A phenylalanine on the target's C-terminal strand sat in the middle of this site, with binder side chains gathered around it. The target was a PH domain-containing protein from Mariprofundus, possibly just one domain of it, and the binder was a 91-residue miniprotein. Every structure here, and every conclusion about binding, came from computational prediction rather than measurement.

Target sequence: MPESQSTFIWYHAENLNMSEMKKWLKLVKEQTGAECRLYVRRKEGKTTFMESYADISPATTMAIEGLAAAHPLFNGISRRAESFLRIDEL

Starting binder: DLPHFAFRPLPGSPADPELYRRALRAFRAELRRRGEAGLVAELTVFLRLDPSPESGAPIADTIVIPEGEDERLFDRFRRTLERVAAERAAE

Folding the sequences together gives this model.
Amino acid sequence: MPESQSTFIWYHAENLNMSEMKKWLKLVKEQTGAECRLYVRRKEGKTTFMESYADISPATTMAIEGLAAAHPLFNGISRRAESFLRIDEL
Amino acid sequence: DLPHFAFRPLPGSPADPELYRRALRAFRAELRRRGEAGLVAELTVFLRLDPSPESGAPIADTIVIPEGEDERLFDRFRRTLERVAAERAAE
């Protein structure tokens, strides 16, 4: 099976509520077609969110980040995008 | 409840998808053999894509769910990875 590519967008945030996060993810899907799986890491009093998008293009990543840059939810929050290869057993 | 992740680079590990594929296959087989099949979906392995080899980005494993198990699950996978790497080097 071909290996798939994922784009992760991660950021530190302590005060985001899940209702607003769900609205954000719905907006992303509606505006770009991209469907996110959201992850969290809580370690040493720090909370980090990671938006995971399978098989999206760089143009779609730019569209997502354009929406985020204009969205008040992320005021003062620095988002970082990275691409990863997802490893399958085959 | 959001799935938890751990971003755990392995120092000095090569960006070698086949090594990680072998290790993941062996690790999931071990989980199934020990009656821990419920953990098979909790570990997902990712390798950092880097257009430049000199970027210094380490190989990253993402360990997902449950919260509180990420450190132990990662350590178990790391040991499998080390064993598989040694086996390949002896081939």
């Amino acid at each position: 099976m071909p290996e798939s590519q994922s784009t992760f967008i991660w950021y530190h945030a302590e005060n985001l509520n899940m209702s607003e996060m769900k609205k954000w993810l719905k907006l992303v899907k509606e505006q770009t077609g991209a469907e996110c799986r959201l992850y969290v890491r809580r370690k040493e009093g720090k909370t980090t969110f990671m938006e995971s998008y399978a098989d999206i293009s760089p143009a779609t990543t730019m569209a997502i980040e354009g929406l985020a840059a204009a969205h008040p939810l992320f005021n003062g929050i620095s988002r970082r995008a990275e691409s990863f290869l997802r490893i399958d057993e085959l | 409840d959001l799935p938890h992740f751990a971003f755990r680079p392995l120092p000095g590990s090569p960006a070698d998808p086949e090594l990680y594929r072998r290790a993941l296959r062996a690790f999931r087989a071990e989980l199934r053999r020990r009656g821990e099949a419920g953990l098979v979906a909790e570990l997902t392995v990712f390798l950092r894509l880097d257009p430049s080899p000199e970027s210094g980005a380490p190989i990253a494993d993402t360990i997902v769910i449950p919260e509180g198990e990420d450190e132990r699950l990662f350590d178990r996978f790391r040991r499998t990875l080390e064993r598989v790497a040694a086996e390949r080097a002896a081939e």

That phenylalanine was Phe84. The binder's second strand and adjoining loop paired with the backbone around it, at target Ser83, Leu85 and Ile87. The binder's N-terminal segment paired with target Val40, and its first helix covered the target's acidic tail. Each step changed the binder, beginning from the running best, which at first was the starting design.

## Step 1: position 47

Glutamate in place of Leu47 was predicted to bind far worse. This second-strand leucine had hydrogen-bonded to the backbone of target Leu85 and packed against Ile87. The variant had no reliable placement, so a penalty for putting charge beside that isoleucine was only a possibility.

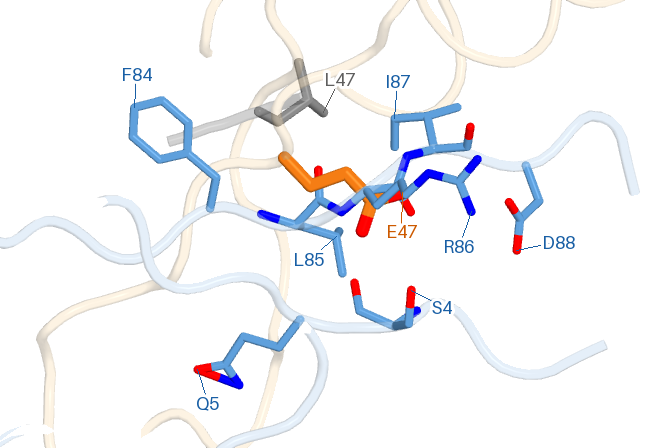
Glutamate (orange) in place of Leu47 (gray), overlaid on the earlier pose near target Leu85 and Ile87 (blue). The close-ups each come from a single predicted structure, whose polar contacts are dashed; some don't hold up in repeat predictions, and the text doesn't count them.

## Step 2: position 44

Glycine in place of Thr44 was predicted to boost binding, and became part of the running best. The threonine, on the second strand, had rested against target Arg86, whereas glycine made no lasting contact. Binder Phe7 picked up target Phe8 and Met50, while the first helix lost some packing on Ile87. Removing the side chain may have let the binder settle differently.

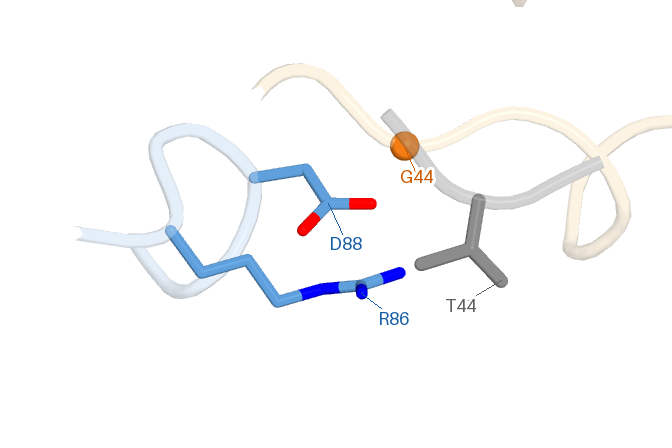
Glycine in place of Thr44, with target Arg86 and Asp88.

## Step 3: position 21

With tryptophan in place of Arg21, the design was predicted to bind far worse. This first-helix arginine had only grazed target Ile87 and Leu90, too little to explain the result, and the variant could not be placed with confidence.

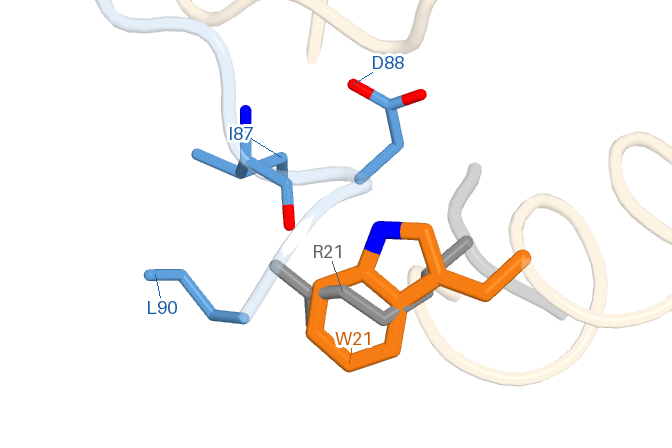
Tryptophan in place of Arg21, with target Ile87, Asp88 and Leu90.

## Step 4: positions 47, 48, 49 and 70

Glutamate in place of Leu47, proline in place of Arg48, valine in place of Leu49 and serine in place of Asp70 were together predicted to diminish binding greatly. No dependable pose emerged. The first three lay along the target's C-terminal strand, where proline could not replace the salt bridge from Arg48 to target Glu82, but no single cause was separable.

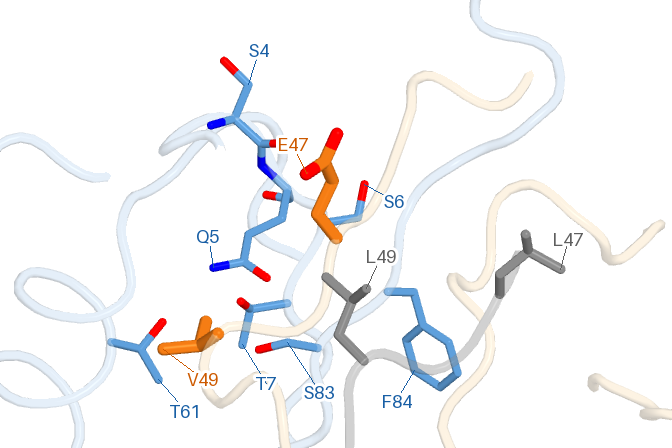
Valine in place of Leu49 and glutamate in place of Leu47, overlaid on the earlier pose near target Gln5, Ser83 and Phe84.

## Step 5: positions 7, 20 and 28

Leucine in place of Phe7, valine in place of Tyr20 and tyrosine in place of Arg28 gave a design predicted to bind worse. On the first strand, leucine traded target Phe8 and Met50 for Trp10. In the helix, valine packed on target Ile87, and tyrosine met Glu89, removing a positive charge near Arg86. These reasonable-looking contacts left the decline unexplained.

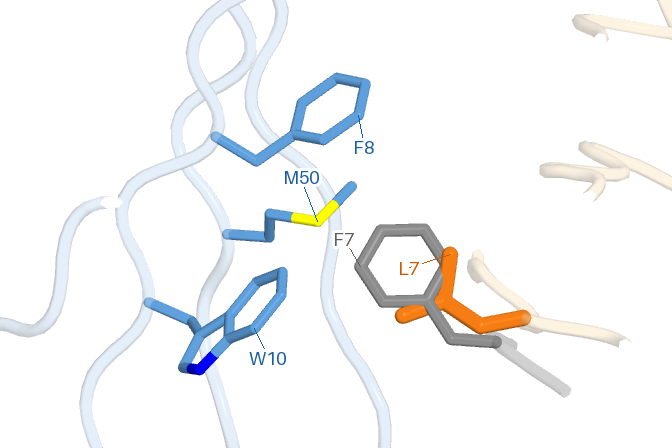
Leucine in place of Phe7, with target Phe8, Trp10 and Met50.

## Step 6: positions 7 and 46

Leucine in place of Phe7, now with tyrosine in place of Phe46, was predicted to bind better, and both were carried forward. Leucine again reached target Trp10. Tyrosine kept the old ring's contacts with target Ser6, Phe8, Phe84 and Arg86, and its hydroxyl may have suited that partly polar patch. Neither change was tested alone.

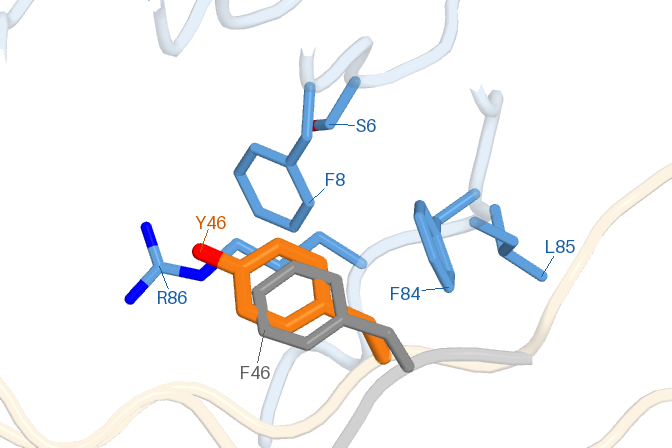
Tyrosine in place of Phe46, with target Ser6, Phe8, Phe84 and Arg86.

## Step 7: positions 3, 28 and 49

Serine in place of Pro3, alanine in place of Arg28 and proline in place of Leu49 were predicted to diminish binding sharply. The pose shifted. Position 3 lost target Tyr39 and its backbone bond to Val40, and position 28 its salt bridge to Glu89. Proline, which has no amide hydrogen, gave up the backbone bond to target Ser83, along with packing on Gln5, Phe84 and Leu85.

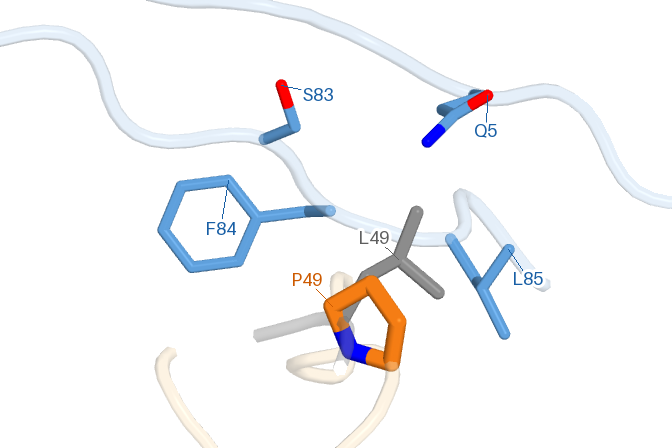
Proline in place of Leu49, with target Gln5, Ser83, Phe84 and Leu85.

## Step 8: positions 25, 49 and 63

The design with leucine in place of Arg25, asparagine in place of Leu49 and phenylalanine in place of Ile63 was predicted to bind much worse. Position 25 lost its hydrogen bond to the backbone of target Glu89, while position 63 stayed against Phe8. Asparagine preserved the bond to target Ser83 but let go of Gln5, Phe84 and Leu85, suggesting that leucine's nonpolar bulk mattered too.

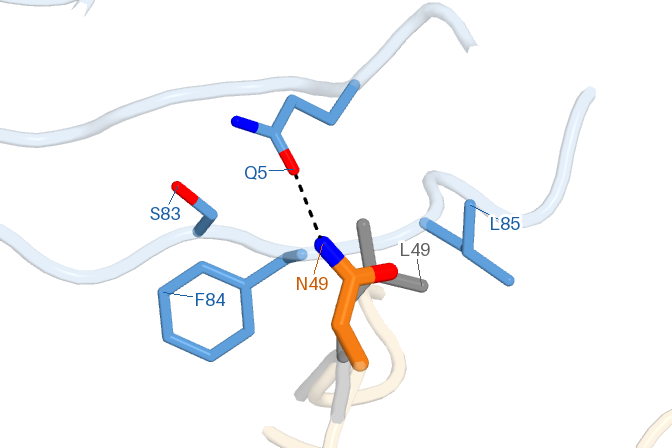
Asparagine in place of Leu49, with target Gln5, Ser83, Phe84 and Leu85.

## Step 9: positions 2, 4, 7 and 47

Proline in place of Leu2, phenylalanine in place of both His4 and Leu7, and glutamate in place of Leu47 were predicted to bind far worse. In a shifted pose, position 2 left the hydrophobic patch of target Met18, Leu38, Val40 and Phe49. The new Phe4 took the surface that binder Phe5 had occupied, and the backbone bonds from Pro3 and Phe5 to target Val40 vanished, as though the strand had slipped register.

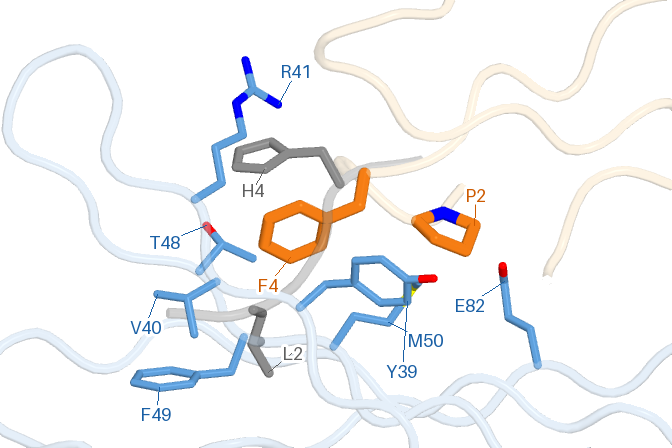
Phenylalanine in place of His4 and proline in place of Leu2, with the old binder overlaid on the new pose near target Tyr39, Val40 and Met50.

## Step 10: positions 2, 4, 45 and 65

Tyrosine in place of Leu2, aspartate in place of His4, isoleucine in place of Val45 and phenylalanine in place of Ile65 were predicted to diminish binding greatly. All the original residues had touched the target, at Val40, Ile87 or Tyr39 among others. Without a trustworthy pose, the loss could not be traced.

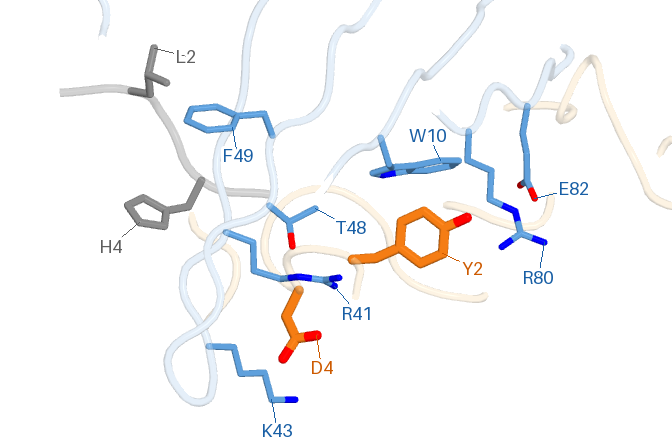
Tyrosine in place of Leu2 and aspartate in place of His4, overlaid on the earlier pose near target Trp10, Arg41 and Phe49.

## Step 11: positions 17, 24, 62 and 70

Alanine in place of Pro17, lysine in place of Leu24, leucine in place of Thr62 and glutamate in place of Asp70 were predicted to boost binding, giving a new running best. Lysine exchanged packing on target Ile87 for a salt bridge to Asp88, despite the nearby Arg86; the other three made little or no contact. Binder Glu42 and Leu43 engaged target Arg86, while Arg28 and Arg32 lost their bridges to Glu89. The rearranged charge pairs plausibly helped.

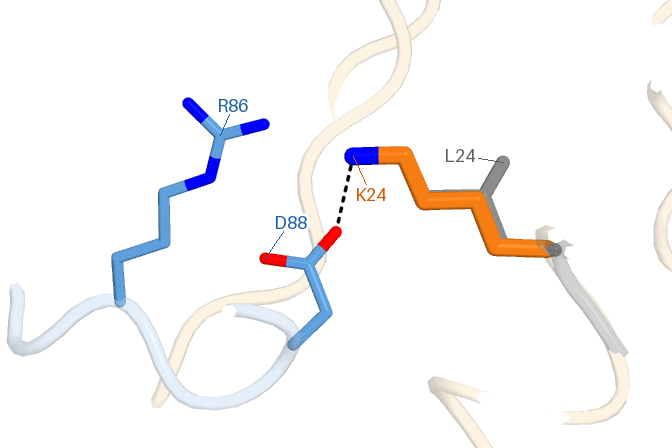
Lysine in place of Leu24, with the old binder overlaid on the new pose near target Arg86 and Asp88.

## Step 12: positions 38, 43 and 47

With aspartate in place of Gly38, valine in place of Leu43 and glutamate in place of Leu47, the design was predicted to bind better and became the running best. Position 38 stayed off the target, and positions 43 and 47 kept their backbone bonds to target Arg86 and Leu85, so the contacts offered no explanation. Unlike in step 1, Leu47 had already stopped packing on target Ile87, perhaps making it cheaper to replace.

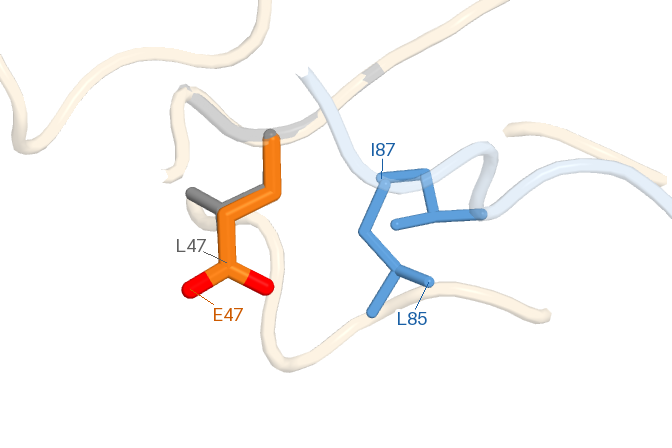
Glutamate in place of Leu47, with target Leu85 and Ile87.

## Step 13: positions 20 and 24

Asparagine in place of Tyr20 and glycine in place of Lys24 were predicted to diminish binding steeply. Packing on target Ile87 at position 20 dwindled, and the salt bridge to Asp88 disappeared. Glycine may also have destabilized the helix.

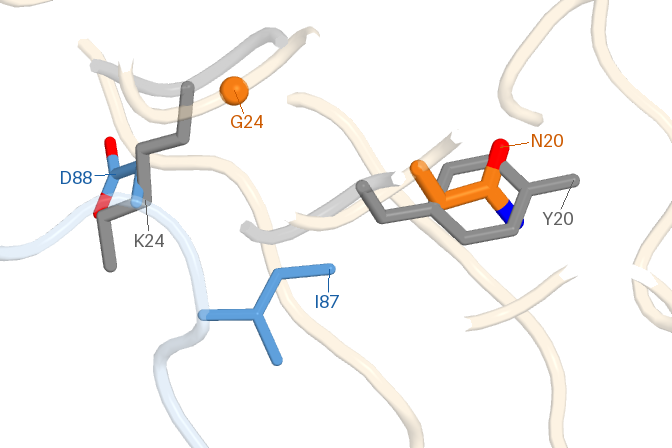
Glycine in place of Lys24 and asparagine in place of Tyr20, with the old binder overlaid on the new pose near target Ile87 and Asp88.

## Step 14: position 42

Glutamine in place of Glu42 was predicted to bind worse. The second-strand glutamate had formed a salt bridge with target Arg86, while the neutral amide only brushed Arg37 and Tyr39. Their similar size pointed to charge as the useful feature.

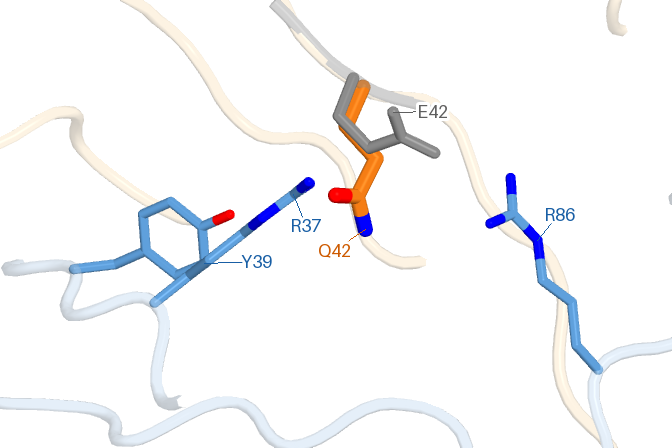
Glutamine in place of Glu42, with target Arg37, Tyr39 and Arg86.

## Step 15: positions 2, 46 and 47

Tyrosine in place of Leu2, tryptophan in place of Tyr46 and phenylalanine in place of Glu47 made a design predicted to bind far worse. Tryptophan added a hydrogen bond to target Ser6 and phenylalanine reached Ile87, but position 2 lost Phe49 and the first helix lost some packing on the tail. The larger rings may have crowded the interface.

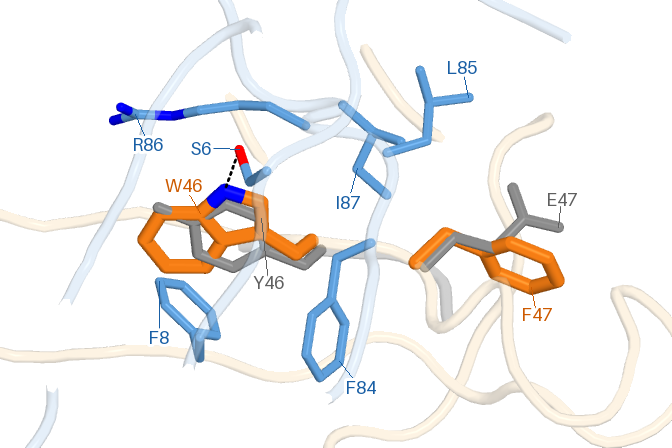
Tryptophan in place of Tyr46 and phenylalanine in place of Glu47, with target Ser6, Phe8, Phe84 and Ile87.

## Step 16: position 47

Tryptophan in place of Glu47 was predicted to diminish binding. The backbone bond to target Leu85 survived, but the ring gained no packing and binder Ala17 lost target Ile87. Its bulk may have nudged the helix away.

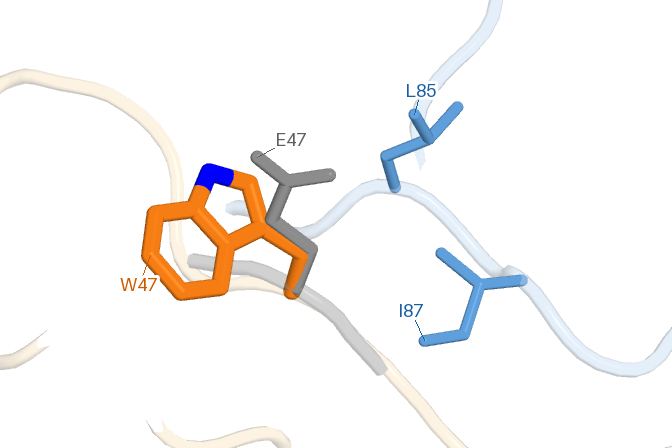
Tryptophan in place of Glu47, with target Leu85 and Ile87.

## Step 17: positions 21 and 71

Leucine in place of Arg21 and lysine in place of Glu71 were predicted to bind much worse, with no convincing pose. Arg21 had by now lain along target Asp88, Glu89 and Leu90, hydrogen-bonding to the Glu89 backbone, which leucine's side chain could not do. Glu71, on the second helix, had paired with target Arg41, which would be expected to repel lysine.

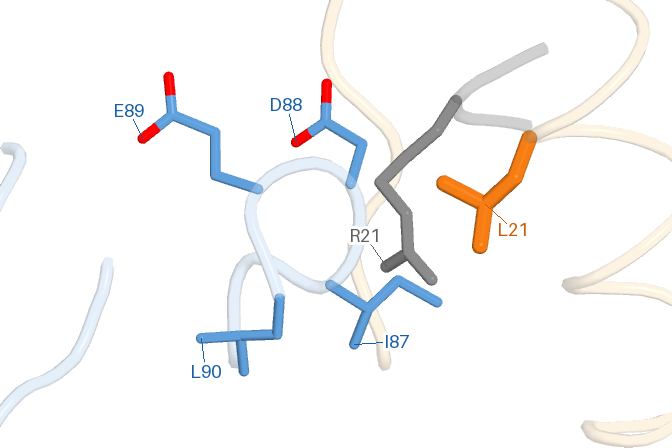
Leucine in place of Arg21, with target Asp88, Glu89 and Leu90.

## Step 18: positions 7, 47 and 48

The combination of phenylalanine in place of Leu7, valine in place of Glu47 and proline in place of Arg48 was predicted to bind worse. Phenylalanine added packing on target Phe84 and valine on Ile87, but proline forfeited the salt bridge to Glu82. That loss, or strain in the strand, may have outweighed the gains.

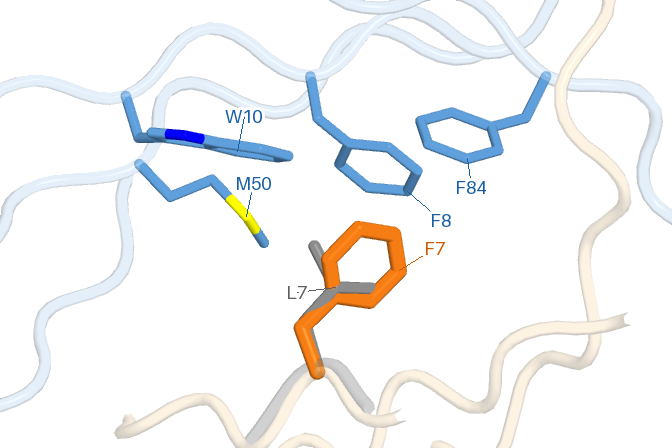
Phenylalanine in place of Leu7, with target Phe8, Trp10 and Phe84.

## Step 19: position 63

Lysine in place of Ile63 was predicted to diminish binding greatly. On the third strand, lysine kept target Tyr39 and added Phe8, yet binder Phe5 lost its backbone bond to Val40, and His4 and Leu7 lost packing. A charge among those aromatic rings probably unsettled the neighbouring first strand.

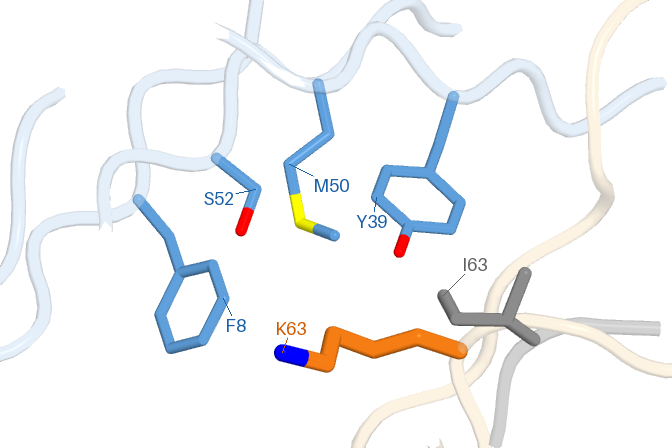
Lysine in place of Ile63, with target Phe8, Tyr39 and Met50.

## What the target wanted

The overall best came from step 12 and carried the changes of steps 2, 6, 11 and 12. It had a confidently modelled interface and was predicted to bind far better than the start.

Final binder: DLPHFALRPLPGSPADAELYRRAKRAFRAELRRRGEADLVAEVGVYERLDPSPESGAPIADLIVIPEGEEERLFDRFRRTLERVAAERAAE

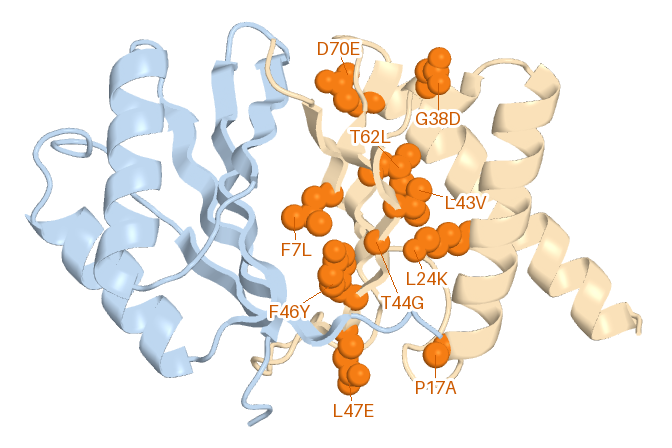
The final complex, with the target pale blue, the binder pale orange and the side chains that differ from the start as orange spheres.

The predictions favored keeping both backbone pairings: binder positions 3 and 5 with target Val40, and 45, 47 and 49 with Ile87, Leu85 and Ser83. Around them, they favored leucine at 2 against target Met18 and Phe49, phenylalanine at 5 against Tyr39 and Met50, leucine at 7 against Phe8 and Trp10, tyrosine at 46 and leucine at 49 against Phe84, and isoleucine at 63 against Tyr39.

At the edges, they favored complementary charge, with binder Glu42 facing target Arg86, Lys24 facing Asp88, Arg48 facing Glu82 and Glu71 facing Arg41, and with Arg21 along the acidic tail. Single changes supported glycine at 44 and the charge at 42; most other preferences were inferred from contacts and grouped changes.

The predictions disfavored tryptophan at 21 or 47, lysine at 63, and combinations that put proline at 48 or 49 or disturbed the N-terminal pairing. Glutamate at 47 depended on its surroundings, and extra packing alone was a poor guide to predicted binding.